A minibinder against an Asgard DNA-directed RNA polymerase

A phenylalanine stands out from a β-strand of the target, a DNA-directed RNA polymerase from the Asgard group, and the starting 76-residue minibinder gathers hydrophobic side chains around its ring. The target sequence shown may be a single domain of the protein.

Target sequence: MTIDSKTTPKRDYNNGNKSTRVCDIVHFYNKQRSNSLQVYVEDPYLKDGRWLTSGAIRMVLTKYGDQQQVNAIKLTFAEATELIFRLQKALSTAIEKEFALQQ

Starting binder: MSEVERRMARMRRALRPIIVRVKRDFGLADARVTPDGASLTFPNGEVFYVVFGPDADYSDAELEEALRIQARDMLQ

A model of the two together, with the target as the first chain:
């Protein structure tokens, strides 16, 4: 049976105008691509003394299937920094909980 | 050892030679087996993770095909 990758979002790879992908996590379920999480850097853009785009981290979650669902959130640099810290704490907590269950 | 654990261990063993071939064939900076699949690091620093769910028993050919499809898509 051939692995089925029914849909692949168009990649914004090396696009100097808008964003750069830095991470892609793809899950397979039942031999098919089921969902992915992508992380992009959106470059800041200043024109004529005005910000047209501030810099941001964009996270995109895609669920594949008969009808593809794409959801995104744009994080400020401060929000991304906080998320990194909170993910580290969440991981530590999860590890501690697993250890406690094995006692 | 549960059946899921046996399946995942077999998958990880199968992936070892596969990631060597994929790394070579696609000019990757790095390729590694992870607990749930593999990670591919491209020369530009982009990292791609492929996770295989424990719901199915993937053949060696299916594992390699999945990695090659994703690696090809990333280079476009």
């Amino acid at each position: 049976m051939t692995i089925d990758s029914k849909t692949t979002p168009k990649r914004d790879y090396n696009n100097g105008n808008k964003s750069t992908r830095v991470c892609d996590i793809v899950h397979f379920y039942n031999k098919q691509r089921s969902n992915s999480l992508q992380v992009y850097v959106e470059d800041p853009y200043l024109k004529d003394g005005r910000w047209l785009t501030s810099g941001a981290i964009r996270m995109v979650l895609t669920k594949y299937g008969d009808q593809q669902q794409v959801n995104a959130i744009k994080l400020t640099f401060a929000e991304a920094t906080e998320l990194i810290f909170r993910l580290q704490k969440a991981l530590s907590t999860a590890i501690e909980k697993e250890f406690a269950l094995q006692q | 050892m549960s059946e899921v654990e046996r399946r995942m261990a077999r998958m990880r063993r199968a992936l070892r030679p596969i990631i060597v071939r994929v790394k070579r064939d696609f000019g990757l900076a790095d390729a590694r087996v992870t607990p749930d699949g593999a990670s591919l690091t491209f020369p530009n620093g982009e990292v791609f993770y492929v996770v295989f769910g424990p719901d199915a028993d993937y053949s060696d050919a299916e594992l390699e095909e999945a990695l090659r499809i994703q690696a090809r898509d990333m280079l476009q």

That phenylalanine is target F28. The binder's third strand pairs backbone to backbone with the target stretch from V22 to F28, the following loop runs past target Y29, N30 and K31, and the second helix adds side-chain contacts. Each round is compared with the incumbent, the best design up to that point. All structures and outcomes here are computed, and confirming them would take experiments.

Round 1. Y49I, in the binder's third strand, is predicted to bind better. The tyrosine lies against target C23 and I25, whereas isoleucine touches only I25 and keeps the backbone hydrogen bonds to target D24 and V26. A β-branched side chain may suit the paired strand, though the contacts alone do not explain the gain. Y49I is carried forward.

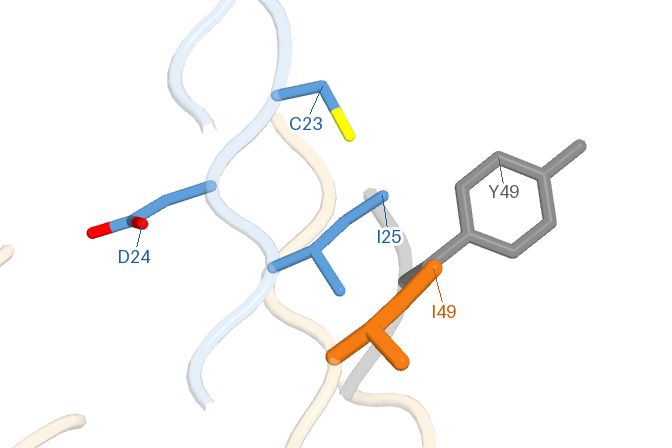
Y49I beside target C23, D24 and I25, with the old side chain in gray, the new one in orange and target residues in blue. Dashes in these pictures mark polar contacts in a single prediction; the text follows the consensus of the predictions, so the two can differ.

Round 2. G53D, in the loop just after that strand, ranks far worse. The glycine makes a backbone hydrogen bond with target F28, while the aspartate variant cannot be placed on the target with any confidence. The loop in this design may have trouble accommodating a side chain, but there is no reliable structure to check that against. The incumbent stays.

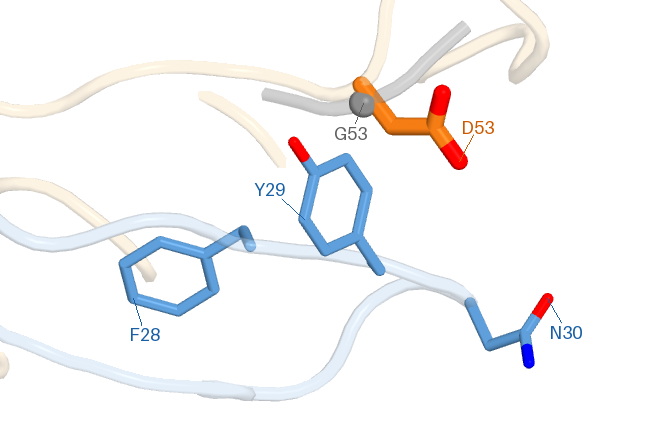
G53D with target F28, Y29 and N30.

Round 3. With N44D+A56V, the modelled interface improves. In the loop before the third strand, N44 has no lasting target contact, and D44 forms a salt bridge with target K10. In the loop after it, valine rests on target K31 as alanine does, offering more nonpolar surface. Binder E46 also pairs with target K10 and binder Y58 reaches target M1, while binder M74 leaves target R21. Charge pairing, packing or both could account for the gain, and both substitutions are kept.

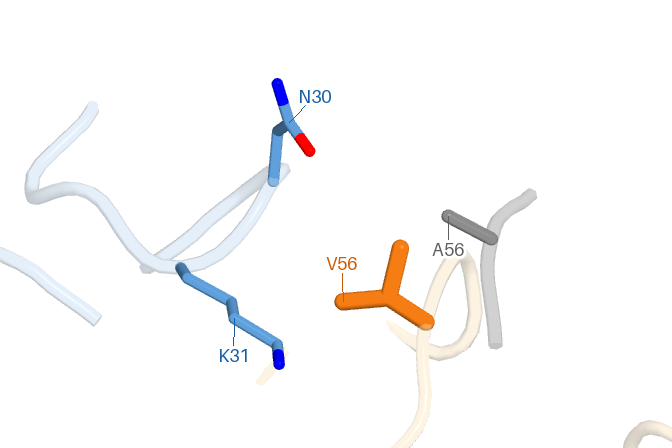
A56V next to target N30 and K31.

Round 4. V56H is strongly disfavored by the calculation. Histidine still lies against target K31, and binder M74 regains its contact with target R21, so no lost contact explains the result. A larger, polar ring is plausibly a poorer partner than valine for the hydrocarbon part of the lysine. V56 remains.

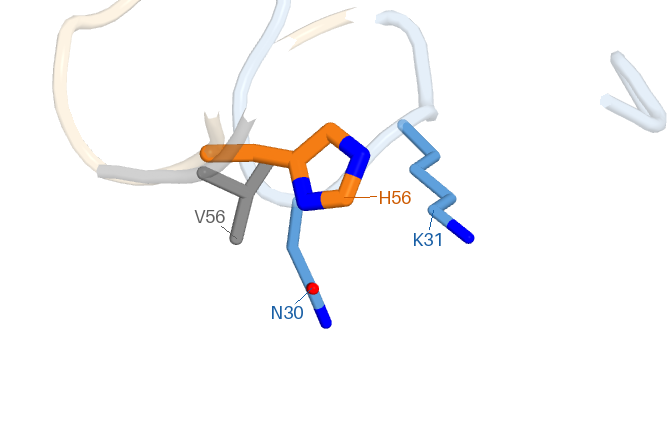
V56H with target N30 and K31.

Round 5. E46Q, in the third strand, leaves the ranking about where it is. Glutamate touches target K10, R21 and V22 and forms salt bridges with both basic residues; neutral glutamine has just a hydrogen bond to R21. Binder M74 gains contact with target R21, while packing against target M1 and I3 is lost elsewhere. The charge at position 46 appears dispensable, but the incumbent keeps E46.

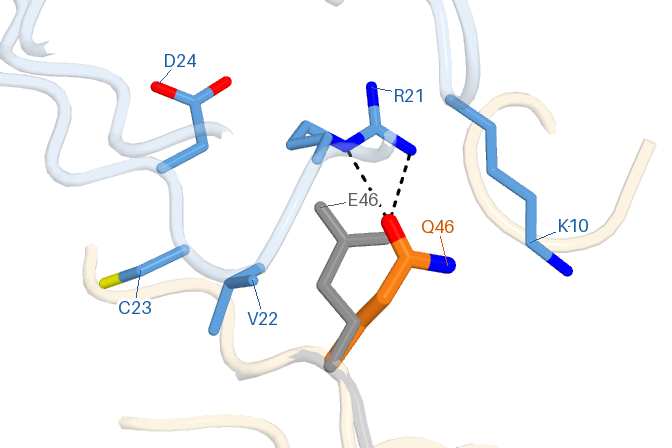
E46Q among target K10, R21, V22, C23 and D24.

Round 6. The loop substitution D55K is predicted to bind worse. Aspartate sits against target Y29 and hydrogen-bonds to the backbone of target N30. Lysine finds no stable partner, and binder I69 also loses touch with target I3. A lysine side chain cannot accept a hydrogen bond as a carboxylate does, and its charge may be unwelcome near target K31. D55 is retained.

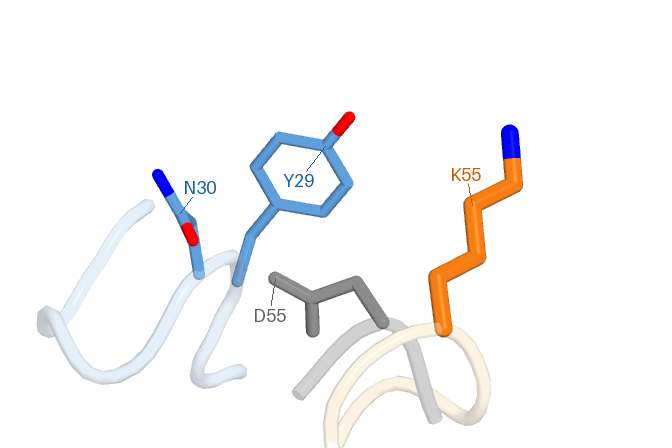
D55K beside target Y29 and N30.

Round 7. With V56Y+M74Y, the modelled interface deteriorates sharply. Tyrosine at loop position 56 gives up the contact with target K31. In the second helix, M74 only grazes target K10 and R21, and Y74 settles against K10. The binder shifts elsewhere too: new contacts form with target R21, F28 and Y29, but G53 loses its backbone bond to target F28, D55 leaves target Y29 and F48 leaves target V26. A bulky ring disturbing the loop would agree with round 4, although neither substitution is tested alone. Both are dropped.

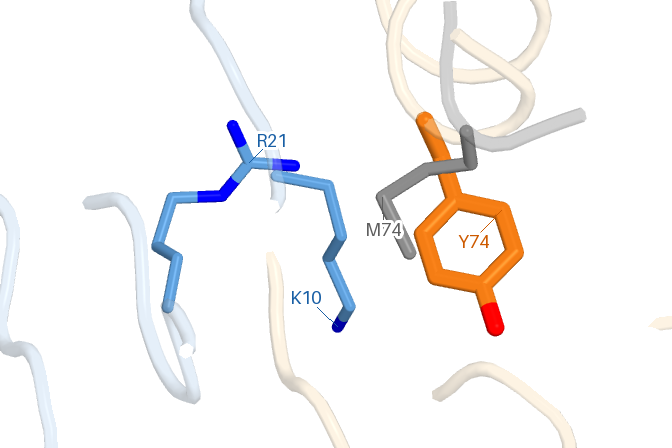
M74Y with target K10 and R21.

Round 8. F48L, in the third strand, is computed to be favorable. Phenylalanine covers target D24 and V26, and leucine touches only D24. The gains appear on the second helix, where Q70 meets target F28 and M74 both lies against target R21 and makes a backbone hydrogen bond to it. The smaller side chain may let the helix settle closer to the target. F48L joins the incumbent.

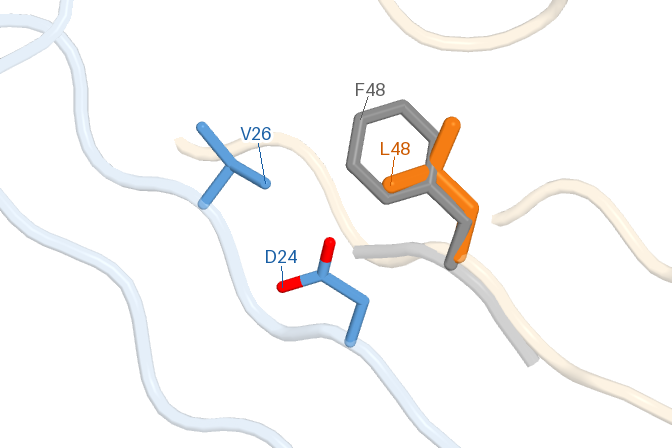
F48L next to target D24 and V26.

Round 9. G53D, now made on an incumbent that has acquired N44D+F48L+A56V, ranks about the same. Glycine's backbone bond to target F28 gives way to aspartate contacts with target Y29 and N30, including a hydrogen bond to the N30 backbone. Binder D55 loses its own hold on those residues, so D53 seems to take over its role in a rearranged loop. The contrast with round 2 suggests that this substitution's effect depends on the surrounding sequence. G53 stays.

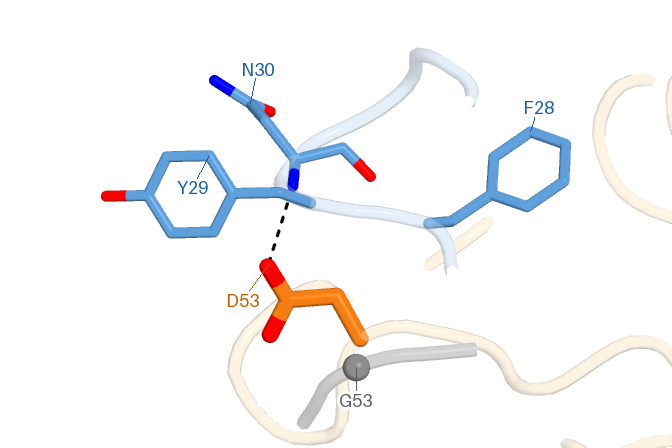
G53D alongside target F28, Y29 and N30.

Round 10. V50I makes no appreciable difference to the ranking. Both side chains reach from the third strand to target F28. Each is β-branched and hydrophobic, and isoleucine's extra carbon apparently adds little against the ring. The incumbent keeps valine.

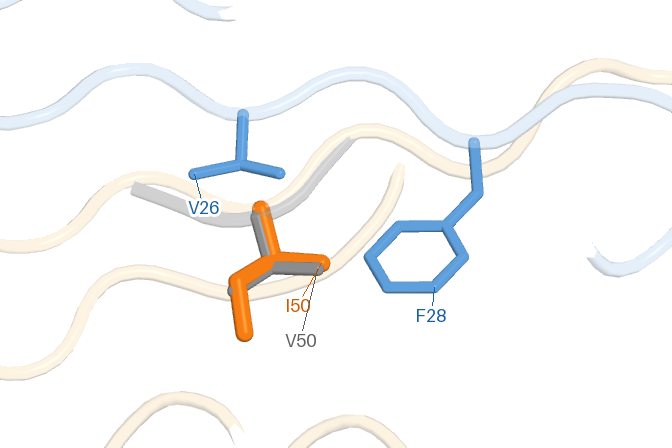
V50I with target V26 and F28.

Round 11. E46L is computed to be roughly neutral. Leucine trades glutamate's salt bridges with target K10 and R21 for nonpolar contact along target R21, V22 and C23. Binder D44 also loses its salt bridge to target K10, and binder D73 parts from target T7. Packing may offset the lost polar contacts, and as in round 5, position 46 does not seem to need an acid. The substitution is not kept.

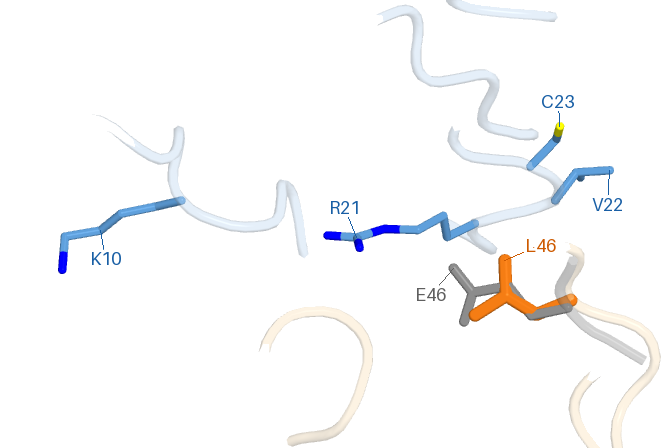
E46L among target K10, R21, V22 and C23.

Round 12. A9R+I49Y is predicted to bind about as well as the incumbent. Position 9, in the first helix, has no persistent target contact as either residue. At position 49, tyrosine keeps isoleucine's backbone bonds to target D24 and V26 and its contact with target I25. Reversing round 1 carries no clear cost here, so either isoleucine's advantage depends on context or A9R compensates indirectly. Neither substitution is carried forward.

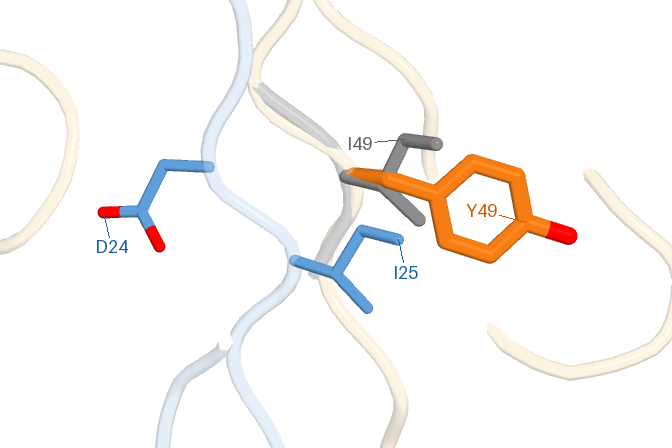
I49Y beside target D24 and I25.

Round 13. With E65M, in the second helix, the modelled interface holds level. Glutamate only brushes target M1, and methionine makes no consistent contact at all. The position seems too peripheral for a hydrophobic side chain to find a partner, and E65 remains.

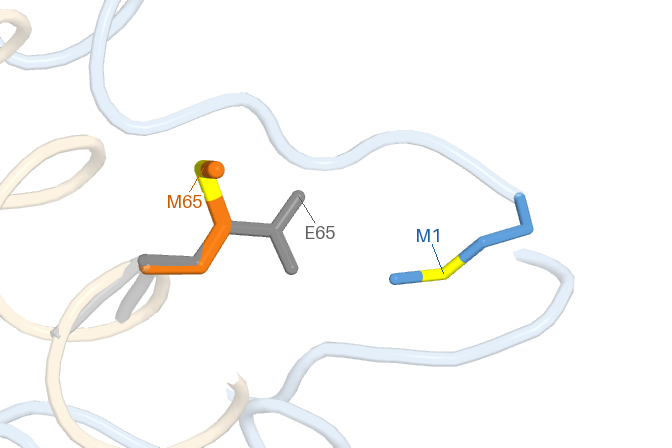
E65M with target M1.

Round 14. D55L+M74W ranks far worse. Leucine stays against target Y29 but cannot make aspartate's hydrogen bond to the backbone of target N30. Tryptophan preserves methionine's contacts with target R21 and D24 and adds target C23, while binder E46 loses its packing and salt bridge with R21 and binder D73 its hydrogen bond to target T7. The missing loop bond echoes round 6, and the indole may also crowd R21, but the two effects cannot be separated. The incumbent stands.

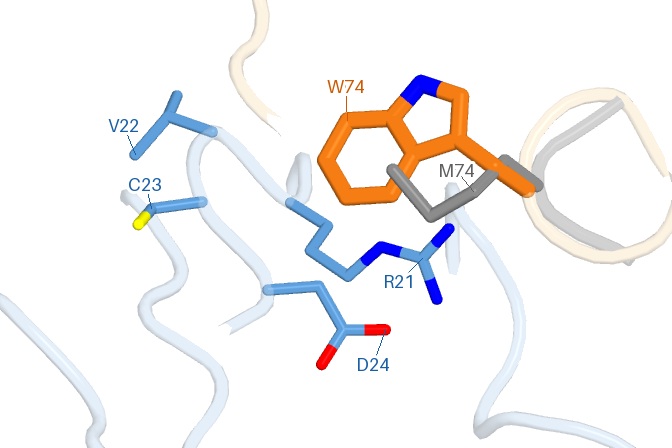
M74W alongside target R21, V22, C23 and D24.

Round 15. The loop substitution Y58W is neither clearly favored nor disfavored by the calculation. Tyrosine lies along target K31 and hydrogen-bonds to its backbone. Tryptophan loses that bond and spreads over target M1, F28 and K31, as binder F52 comes away from F28. The wider packing probably just balances the losses, and Y58 is retained.

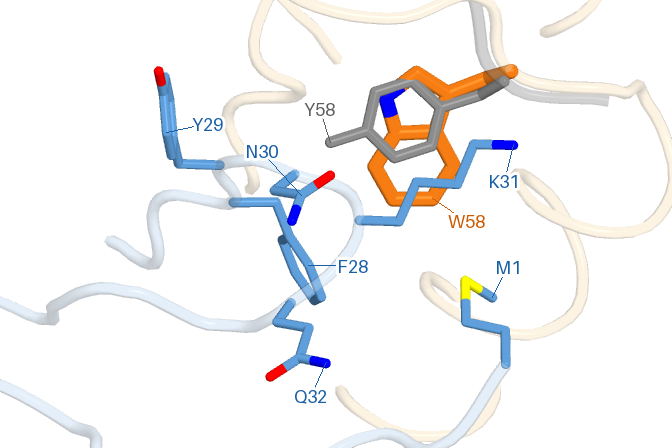
Y58W among target M1, F28, Y29, N30, K31 and Q32.

Round 16. A61D+I69V, both in the second helix, ranks on a par with the incumbent. Neither alanine nor aspartate at position 61 engages the target steadily, and valine at position 69 touches target I3 as isoleucine does. The shorter hydrophobic side chain seems sufficient for that contact. Neither substitution is adopted.

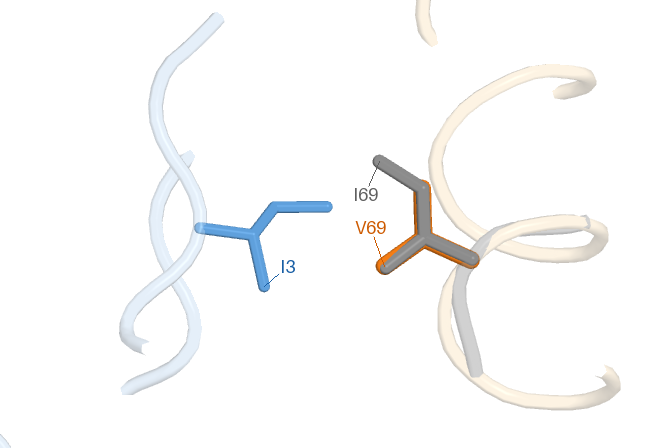
I69V next to target I3.

Round 17. L48N leaves predicted binding essentially unchanged. Leucine's packing against target D24 is replaced by a hydrogen bond to that residue's backbone, and binder V50 and Q70 both gain contact with target V26. Together with round 8, this suggests that modest size matters more than hydrophobicity at position 48. L48 stays.

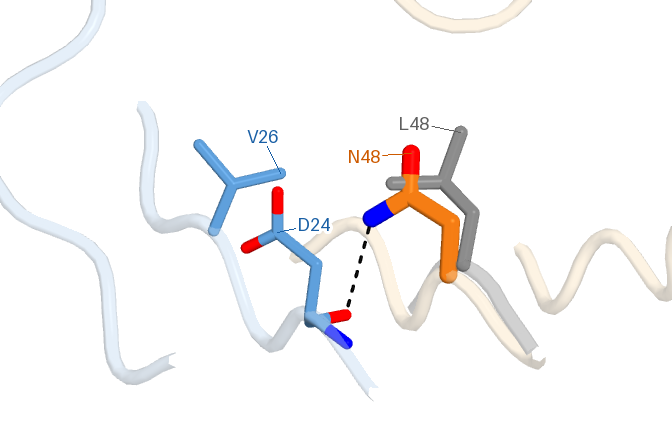
L48N with target D24 and V26.

The best design overall is the incumbent from round 8. It carries N44D+F48L+Y49I+A56V, ranks far better than the starting binder and has a confidently predicted interface.

Final binder: MSEVERRMARMRRALRPIIVRVKRDFGLADARVTPDGASLTFPDGEVLIVVFGPDVDYSDAELEEALRIQARDMLQ

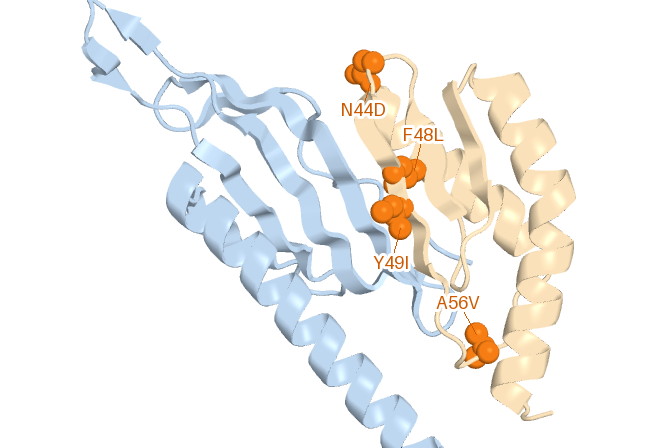
The whole final complex, with the target in pale blue, the binder in pale orange and side chains that differ from the start as orange spheres.

The predictions favor a binder that pairs a strand with the target's, using the backbones of binder V47, I49, V51 and G53 along target V22 to F28. Binder V50, F52, A66 and Q70 surround target F28. Along the strand, position 48 does best with a medium-sized residue, leucine or asparagine, in place of phenylalanine. Isoleucine is a sound choice at 49, though its edge over tyrosine is not seen in every context, and either valine or isoleucine serves at 50.

At one end of the site, binder D44 and E46 complement the basic patch of target K10 and R21, although glutamine or leucine at 46 ranks about as well. At the other, the loop facing target Y29 to K31 appears more demanding. There the calculation favors aspartate at binder position 55 to bond with the target N30 backbone, a compact nonpolar residue such as valine at 56, and tyrosine or tryptophan at 58. Glycine is the safer residue at 53, since aspartate is tolerated in only one of the backgrounds tried. The predictions argue against lysine at 55, histidine at 56, and the pairs V56Y+M74Y and D55L+M74W, each of which combines a change in this loop with a large aromatic residue at 74.